Scientist: The target is a molecular chaperone from Lachnospiraceae: MEDNRKEQVEALEALKDYNPKICKALNEIIPELKGEKKEDTQEYVDHIFRGVNWELQVINGTLSLLNEKEEQISKSKLNDIIAHINDAYVSKMDEKLAQVIEEELLPFAKALGGCVEKALA

The starting nanobody, numbered sequentially along its chain, is: EVQLVESGGGTVQPGGSLRLSCEVSGTDFNFQTLGWDRQAPGKQRELVATINLFGITKYADSVKGRFAISRDKDKNTVYLEMNNLKPEDTAVYYCDVETLKPGSFKGERSWGQGTQVTVSS

The two are predicted to dock like this:
Amino acid sequence: MEDNRKEQVEALEALKDYNPKICKALNEIIPELKGEKKEDTQEYVDHIFRGVNWELQVINGTLSLLNEKEEQISKSKLNDIIAHINDAYVSKMDEKLAQVIEEELLPFAKALGGCVEKALA
Amino acid sequence: EVQLVESGGGTVQPGGSLRLSCEVSGTDFNFQTLGWDRQAPGKQRELVATINLFGITKYADSVKGRFAISRDKDKNTVYLEMNNLKPEDTAVYYCDVETLKPGSFKGERSWGQGTQVTVSS
Repeated sequence: MEDNRKEQVEALEALKDYNPKICKALNEIIPELKGEKKEDTQEYVDHIFRGVNWELQVINGTLSLLNEKEEQISKSKLNDIIAHINDAYVSKMDEKLAQVIEEELLPFAKALGGCVEKALA
Repeated sequence: EVQLVESGGGTVQPGGSLRLSCEVSGTDFNFQTLGWDRQAPGKQRELVATINLFGITKYADSVKGRFAISRDKDKNTVYLEMNNLKPEDTAVYYCDVETLKPGSFKGERSWGQGTQVTVSS
């Protein structure tokens, strides 16, 4: 039989360790997108979203454990955040992307650490 | 189980165009990185293009500017638009999906049966 729970725990441990780096990067990129652009801003955006992509895949793959004690993370909210980022990213409008990051993605990422700790307790 | 059904392959002259389609089922389409690989006779399979949850794309250097990956979330379908085709593009093209299984942060790749693209002068 598969020990799916062990694998979910390992994934959440990795997510817990990684997430603070994402939160820091999101805080740094917001003002860059709002007009404090650097030569490497777009490269940084792409790097950040590779990390966020991984986090969201882990969350989706561990939802049963994350929500075992109580519902902490809504899949419909995850889908909404993904859709809004997608729309903003393909639009090439930096201000729109900054707004989605600041109002939706960053608050979600900040809350994620606590959700993971509660699931692992 | 994940199912991938490719279509749209065929024979074209150099400089021609083809559009490949891949219908994906058995997985949460919105949370996956989708892509196209190809394998020419006697060569290793190579990555051609990917598109992640956010619509961020990557391309092999050999196809940049000529190929475009896209998706339609309502149809659970990923596309590869191939333009200015060259004889070296002749290969079997495979749609792929990389997923994180519940409880695992390692990816698992699934492929379809493939569709033949032949570019002959």

Colleague: All structures and binding outcomes here are computed predictions, not measurements.

Scientist: What does G107Q, in the binder's CDR3, do?

Colleague: Predicted binding is much stronger, and this candidate becomes the template for further substitutions. Glycine has no stable contact, whereas glutamine reaches target W54 and hydrogen-bonds to target Q57. The added reach probably helps, as may new hydrogen bonds from binder D28 and Q32.

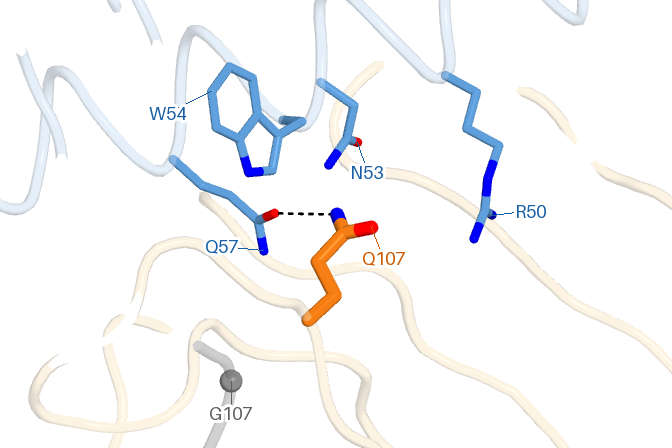
G107Q near target W54 and Q57, with the old side chain gray, the new one orange and target residues blue. Throughout, dashed lines are the polar contacts of just the one model drawn; the text follows the consensus of the predictions, so the two can differ.

Scientist: How about F31Y and T33V in CDR1, with I56V in CDR2?

Colleague: This candidate is predicted to bind better, so all three carry forward. Tyrosine keeps the ring against target N60, K75 and I82 and adds a hydrogen bond to N79. Binder position 33 stays peripheral, while binder V56 adds target D46 to its contacts with F49 and Y89. No single substitution can take the credit here.

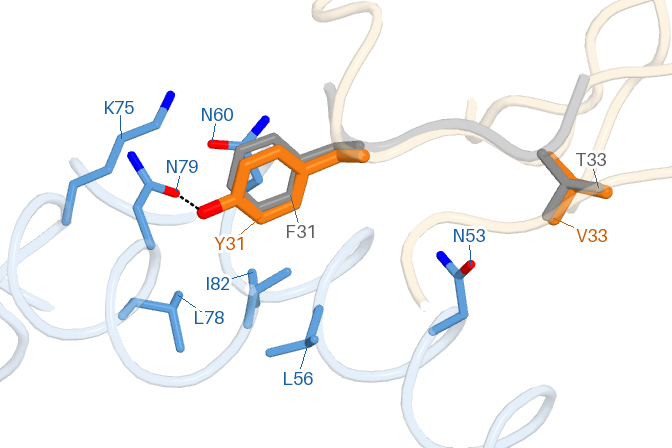
F31Y and T33V near target N53, N60, K75, N79 and I82.

Scientist: And L53K in CDR2 with G103N in CDR3?

Colleague: Computed binding goes down sharply. Lysine retains target I82 but loses leucine's contact with target L56, and its charge may suit that hydrophobic patch poorly. Binder position 103 only grazes the target before and after, though losing glycine could also matter.

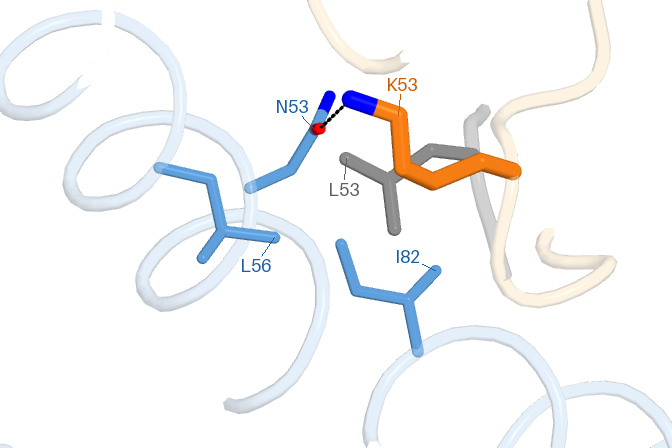
L53K beside target N53, L56 and I82.

Scientist: What about L53I with F105Y, in those same loops?

Colleague: The pair is predicted to improve binding and joins the template. Isoleucine keeps target N53 and I82 but also loses L56, so that loss alone hardly explains the lysine result. Tyrosine extends phenylalanine's contacts from target E10 and A11 to A14 and W54, with a backbone hydrogen bond to W54. That broader fit may help, although the substitutions aren't separated.

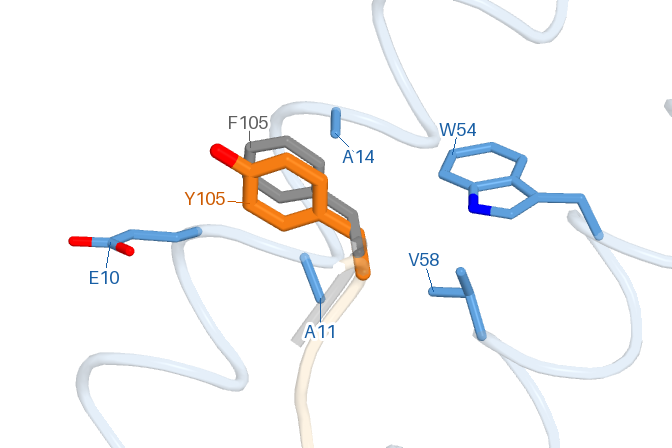
F105Y beside target E10, A11, A14 and W54.

Scientist: What happens with L100W in CDR3?

Colleague: It is predicted to bind worse, so leucine stays. Tryptophan keeps target Q57 and V58 and adds A11, G61 and T62. However, binder Y105 loses target A11 and A14, and binder G103 loses the backbone hydrogen bond it now makes with target Q8. The larger ring seems to displace its neighbours.

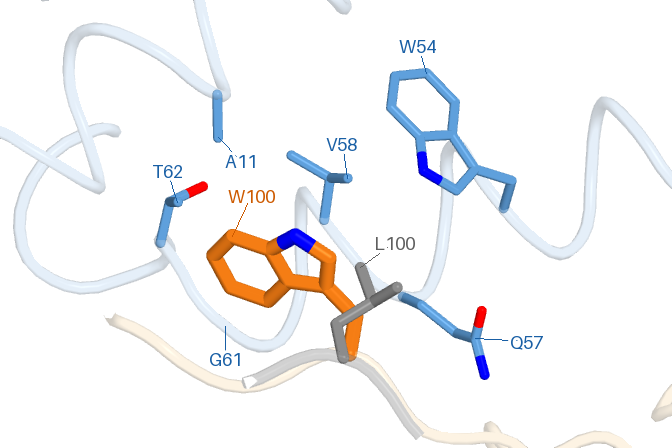
L100W among target A11, Q57, V58, G61 and T62.

Scientist: And the CDR2 reversal V56I?

Colleague: Predicted binding is weaker, which supports keeping valine. Both side chains meet target F49 and Y89, but isoleucine loses D46, and binder Y31 loses its backbone hydrogen bond to target N53. The extra carbon may shift how the binder sits.

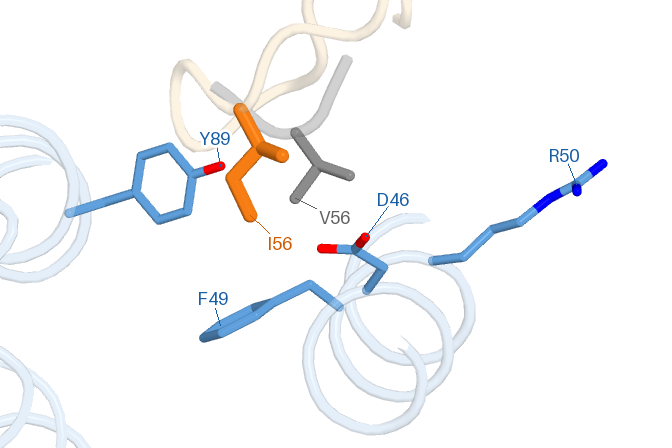
V56I near target D46, F49 and Y89.

Scientist: How does F54V in CDR2 fare with Y105F in CDR3?

Colleague: That candidate is far less likely to bind, by the model. Binder F54 lies against target F49, V52, N53, L56, I82 and I85, a largely hydrophobic helical surface, and valine reaches only F49 and I85. Binder F105 keeps only target A11. Either retreat could contribute.

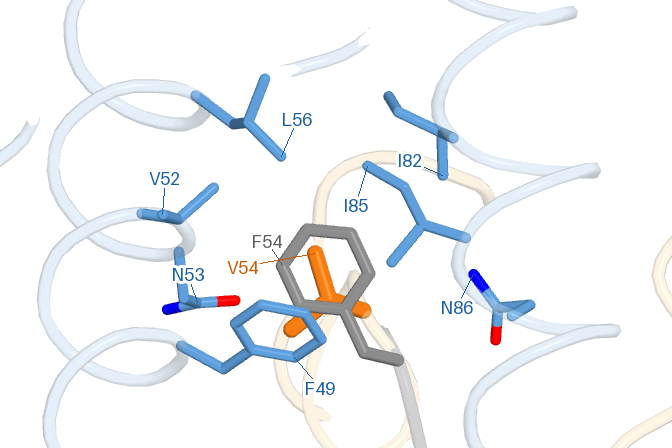
F54V among target F49, V52, L56, I82 and I85.

Scientist: What does D28E do in CDR1?

Colleague: Computed binding is about the same, and the template keeps aspartate. Both acids form a salt bridge with target K75 and a hydrogen bond with N60, so either length appears workable.

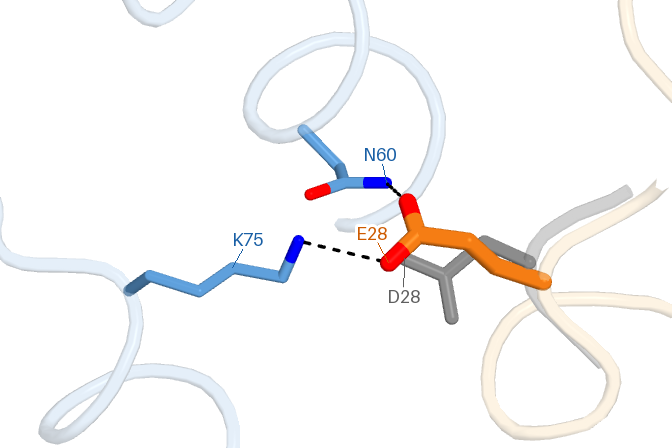
D28E beside target N60 and K75.

Scientist: And F54M alone?

Colleague: It is predicted to impair binding. Methionine retains target F49, V52, N53 and I85, but gives up L56, I82 and a backbone hydrogen bond to N86. A flexible hydrophobic chain apparently fills this site less well than a broad, rigid ring.

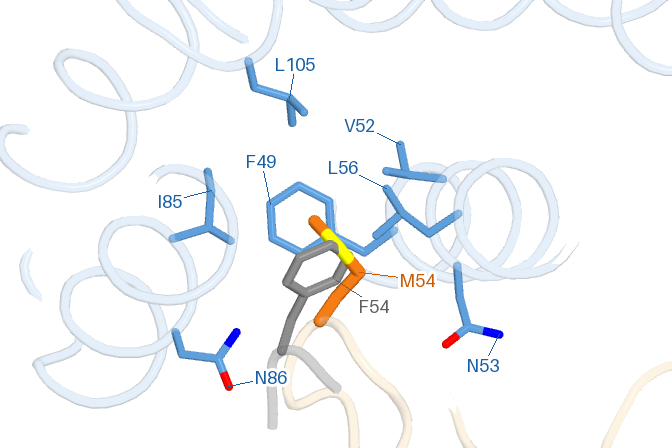
F54M among target F49, V52, L56, I85 and N86.

Scientist: What comes of Y31R in CDR1 plus S104G in CDR3?

Colleague: Predicted binding is far weaker. The binder cannot be placed reliably, so there are no new contacts to interpret. The candidate removes a well-connected tyrosine and a serine that merely brushes the target, but their separate effects are unknown.

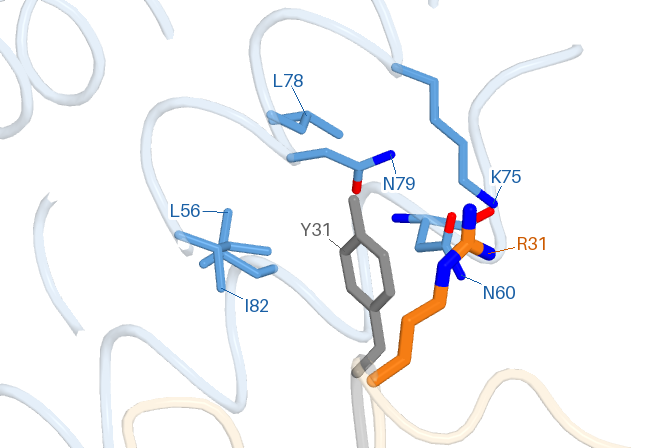
Y31R, with the variant laid onto the template's pose, near target N60, K75, N79 and I82.

Scientist: How about G55A in CDR2 with Y105V in CDR3?

Colleague: Together they are predicted to impair binding greatly. Alanine, like glycine, only skims target N86 and Y89, but neighbouring binder F54 loses its backbone hydrogen bond to N86. Valine still touches target A11 and W54, without tyrosine's hydrogen bond or its reach to E10 and A14. Altered CDR2 geometry, reduced CDR3 coverage or both may be responsible.

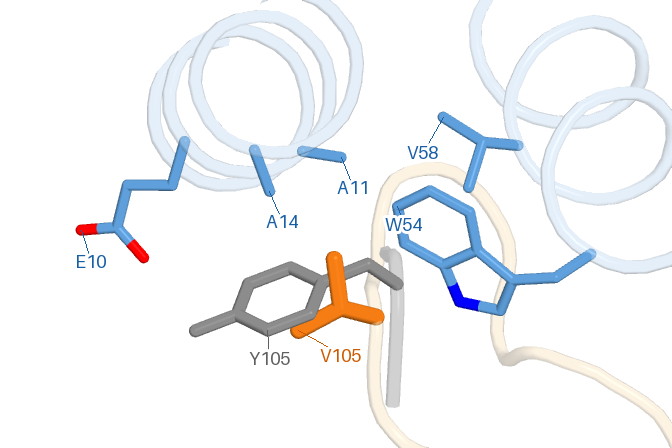
Y105V beside target E10, A11, A14 and W54.

Scientist: And D28S in CDR1, with F54Q and T57S in CDR2?

Colleague: By the model, this one is much less likely to bind. No dependable arrangement emerges, so contacts cannot explain it. Chemically, serine cannot replace aspartate's salt bridge to target K75, and glutamine is a polar replacement for a ring in a hydrophobic site. Binder T57 has only a marginal contact with target R50 to begin with.

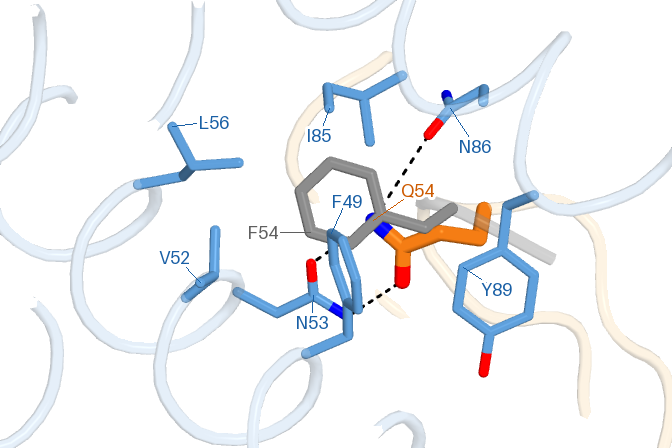
F54Q near target F49, V52, L56 and I85.

Scientist: What about Y31F and V33T in CDR1, together with F54L?

Colleague: Computed binding goes down. Binder F31 stays against the same surface but loses hydrogen bonds to target N79 and N53, while binder T33 gains one to N53. Leucine keeps much of the hydrophobic site but no longer reaches target N53 or I82. The losses plausibly outweigh the gain, though no substitution is isolated.

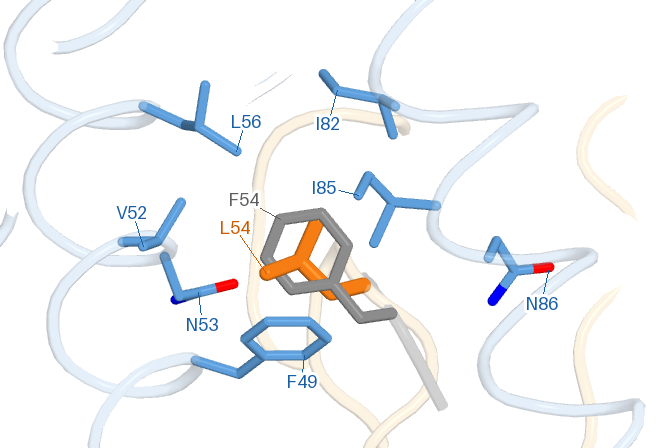
F54L among target F49, V52, N53, L56, I82 and I85.

Scientist: How do D28E and Y31D in CDR1 fare with E98R in CDR3?

Colleague: The candidate is predicted to bind much worse. Aspartate preserves backbone hydrogen bonds to target N53 and Q57 but lacks tyrosine's ring contacts. Arginine loses glutamate's backbone hydrogen bond to target Q57. Binder E28, tolerated alone, now makes no lasting contact, perhaps because the nearby new acid repels it.

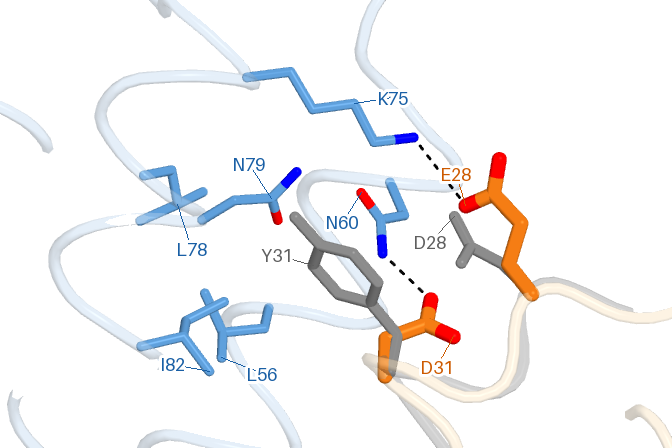
Y31D and D28E near target L56, N60, K75, N79 and I82.

Scientist: And V33R in CDR1, with G103L and Y105F in CDR3?

Colleague: Predicted binding is much weaker. Arginine brings a positive charge close to target R50, which is probably unfavorable. Leucine touches target E7 in place of glycine's backbone bond to Q8, and phenylalanine leaves target E10, A14 and W54 for E7, Q8, G61 and T62. Any of these could contribute.

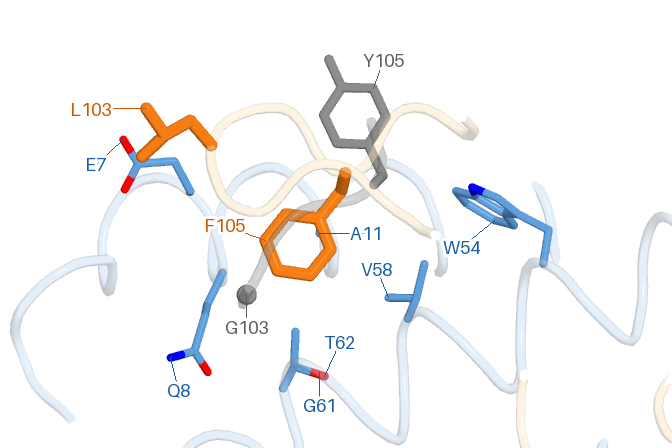
Y105F and G103L near target E7, Q8, A11, W54, G61 and T62.

Scientist: What does G103P do by itself?

Colleague: Computed binding goes down steeply. Proline rests against target E7, but the backbone hydrogen bond with Q8 disappears, and binder Y105 loses target E10. Proline has no backbone NH and restricts the chain, so it probably disrupts a loop shape that glycine allows.

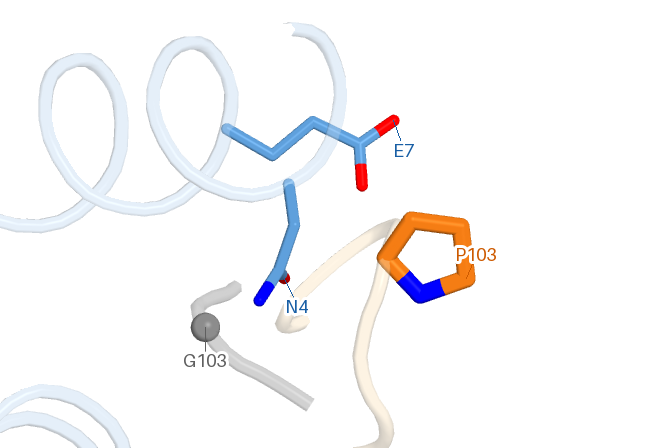
G103P near target N4 and E7, with the old binder laid onto the new pose.

Scientist: Which candidate is best overall?

Colleague: The template carrying F31Y, T33V, L53I, I56V, F105Y and G107Q is predicted to bind far better than the start, with a confidently modelled interface. Its sequence is: EVQLVESGGGTVQPGGSLRLSCEVSGTDFNYQVLGWDRQAPGKQRELVATINIFGVTKYADSVKGRFAISRDKDKNTVYLEMNNLKPEDTAVYYCDVETLKPGSYKQERSWGQGTQVTVSS

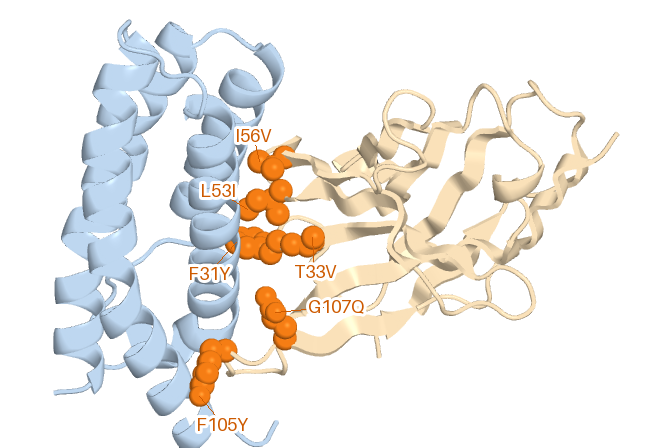
The whole final complex, with the target pale blue, the binder pale orange and side chains that differ from the start as orange spheres.

Scientist: So what does this target want from a binder?

Colleague: The predictions favor an aromatic side chain from each CDR against the target's helices. Binder F54 covers the hydrophobic site around target F49, I82 and I85. Binder Y31 and Y105 combine ring contacts with hydrogen bonds, to target N79 and W54 respectively.

Around these, they favor an acid at binder position 28 facing target K75, and modest hydrophobic side chains at binder I53, V56 and L100. Glycine suits position 103, where its backbone meets target Q8. Glutamine is favored over glycine at 107, although its direct contacts don't persist in the final model.

They argue against shrinking the aromatics or replacing them with charged residues, adding bulk at binder positions 56 or 100, and putting proline at 103. Positive charge at binder positions 33 or 53 also looks best avoided, though that evidence comes only from combined substitutions.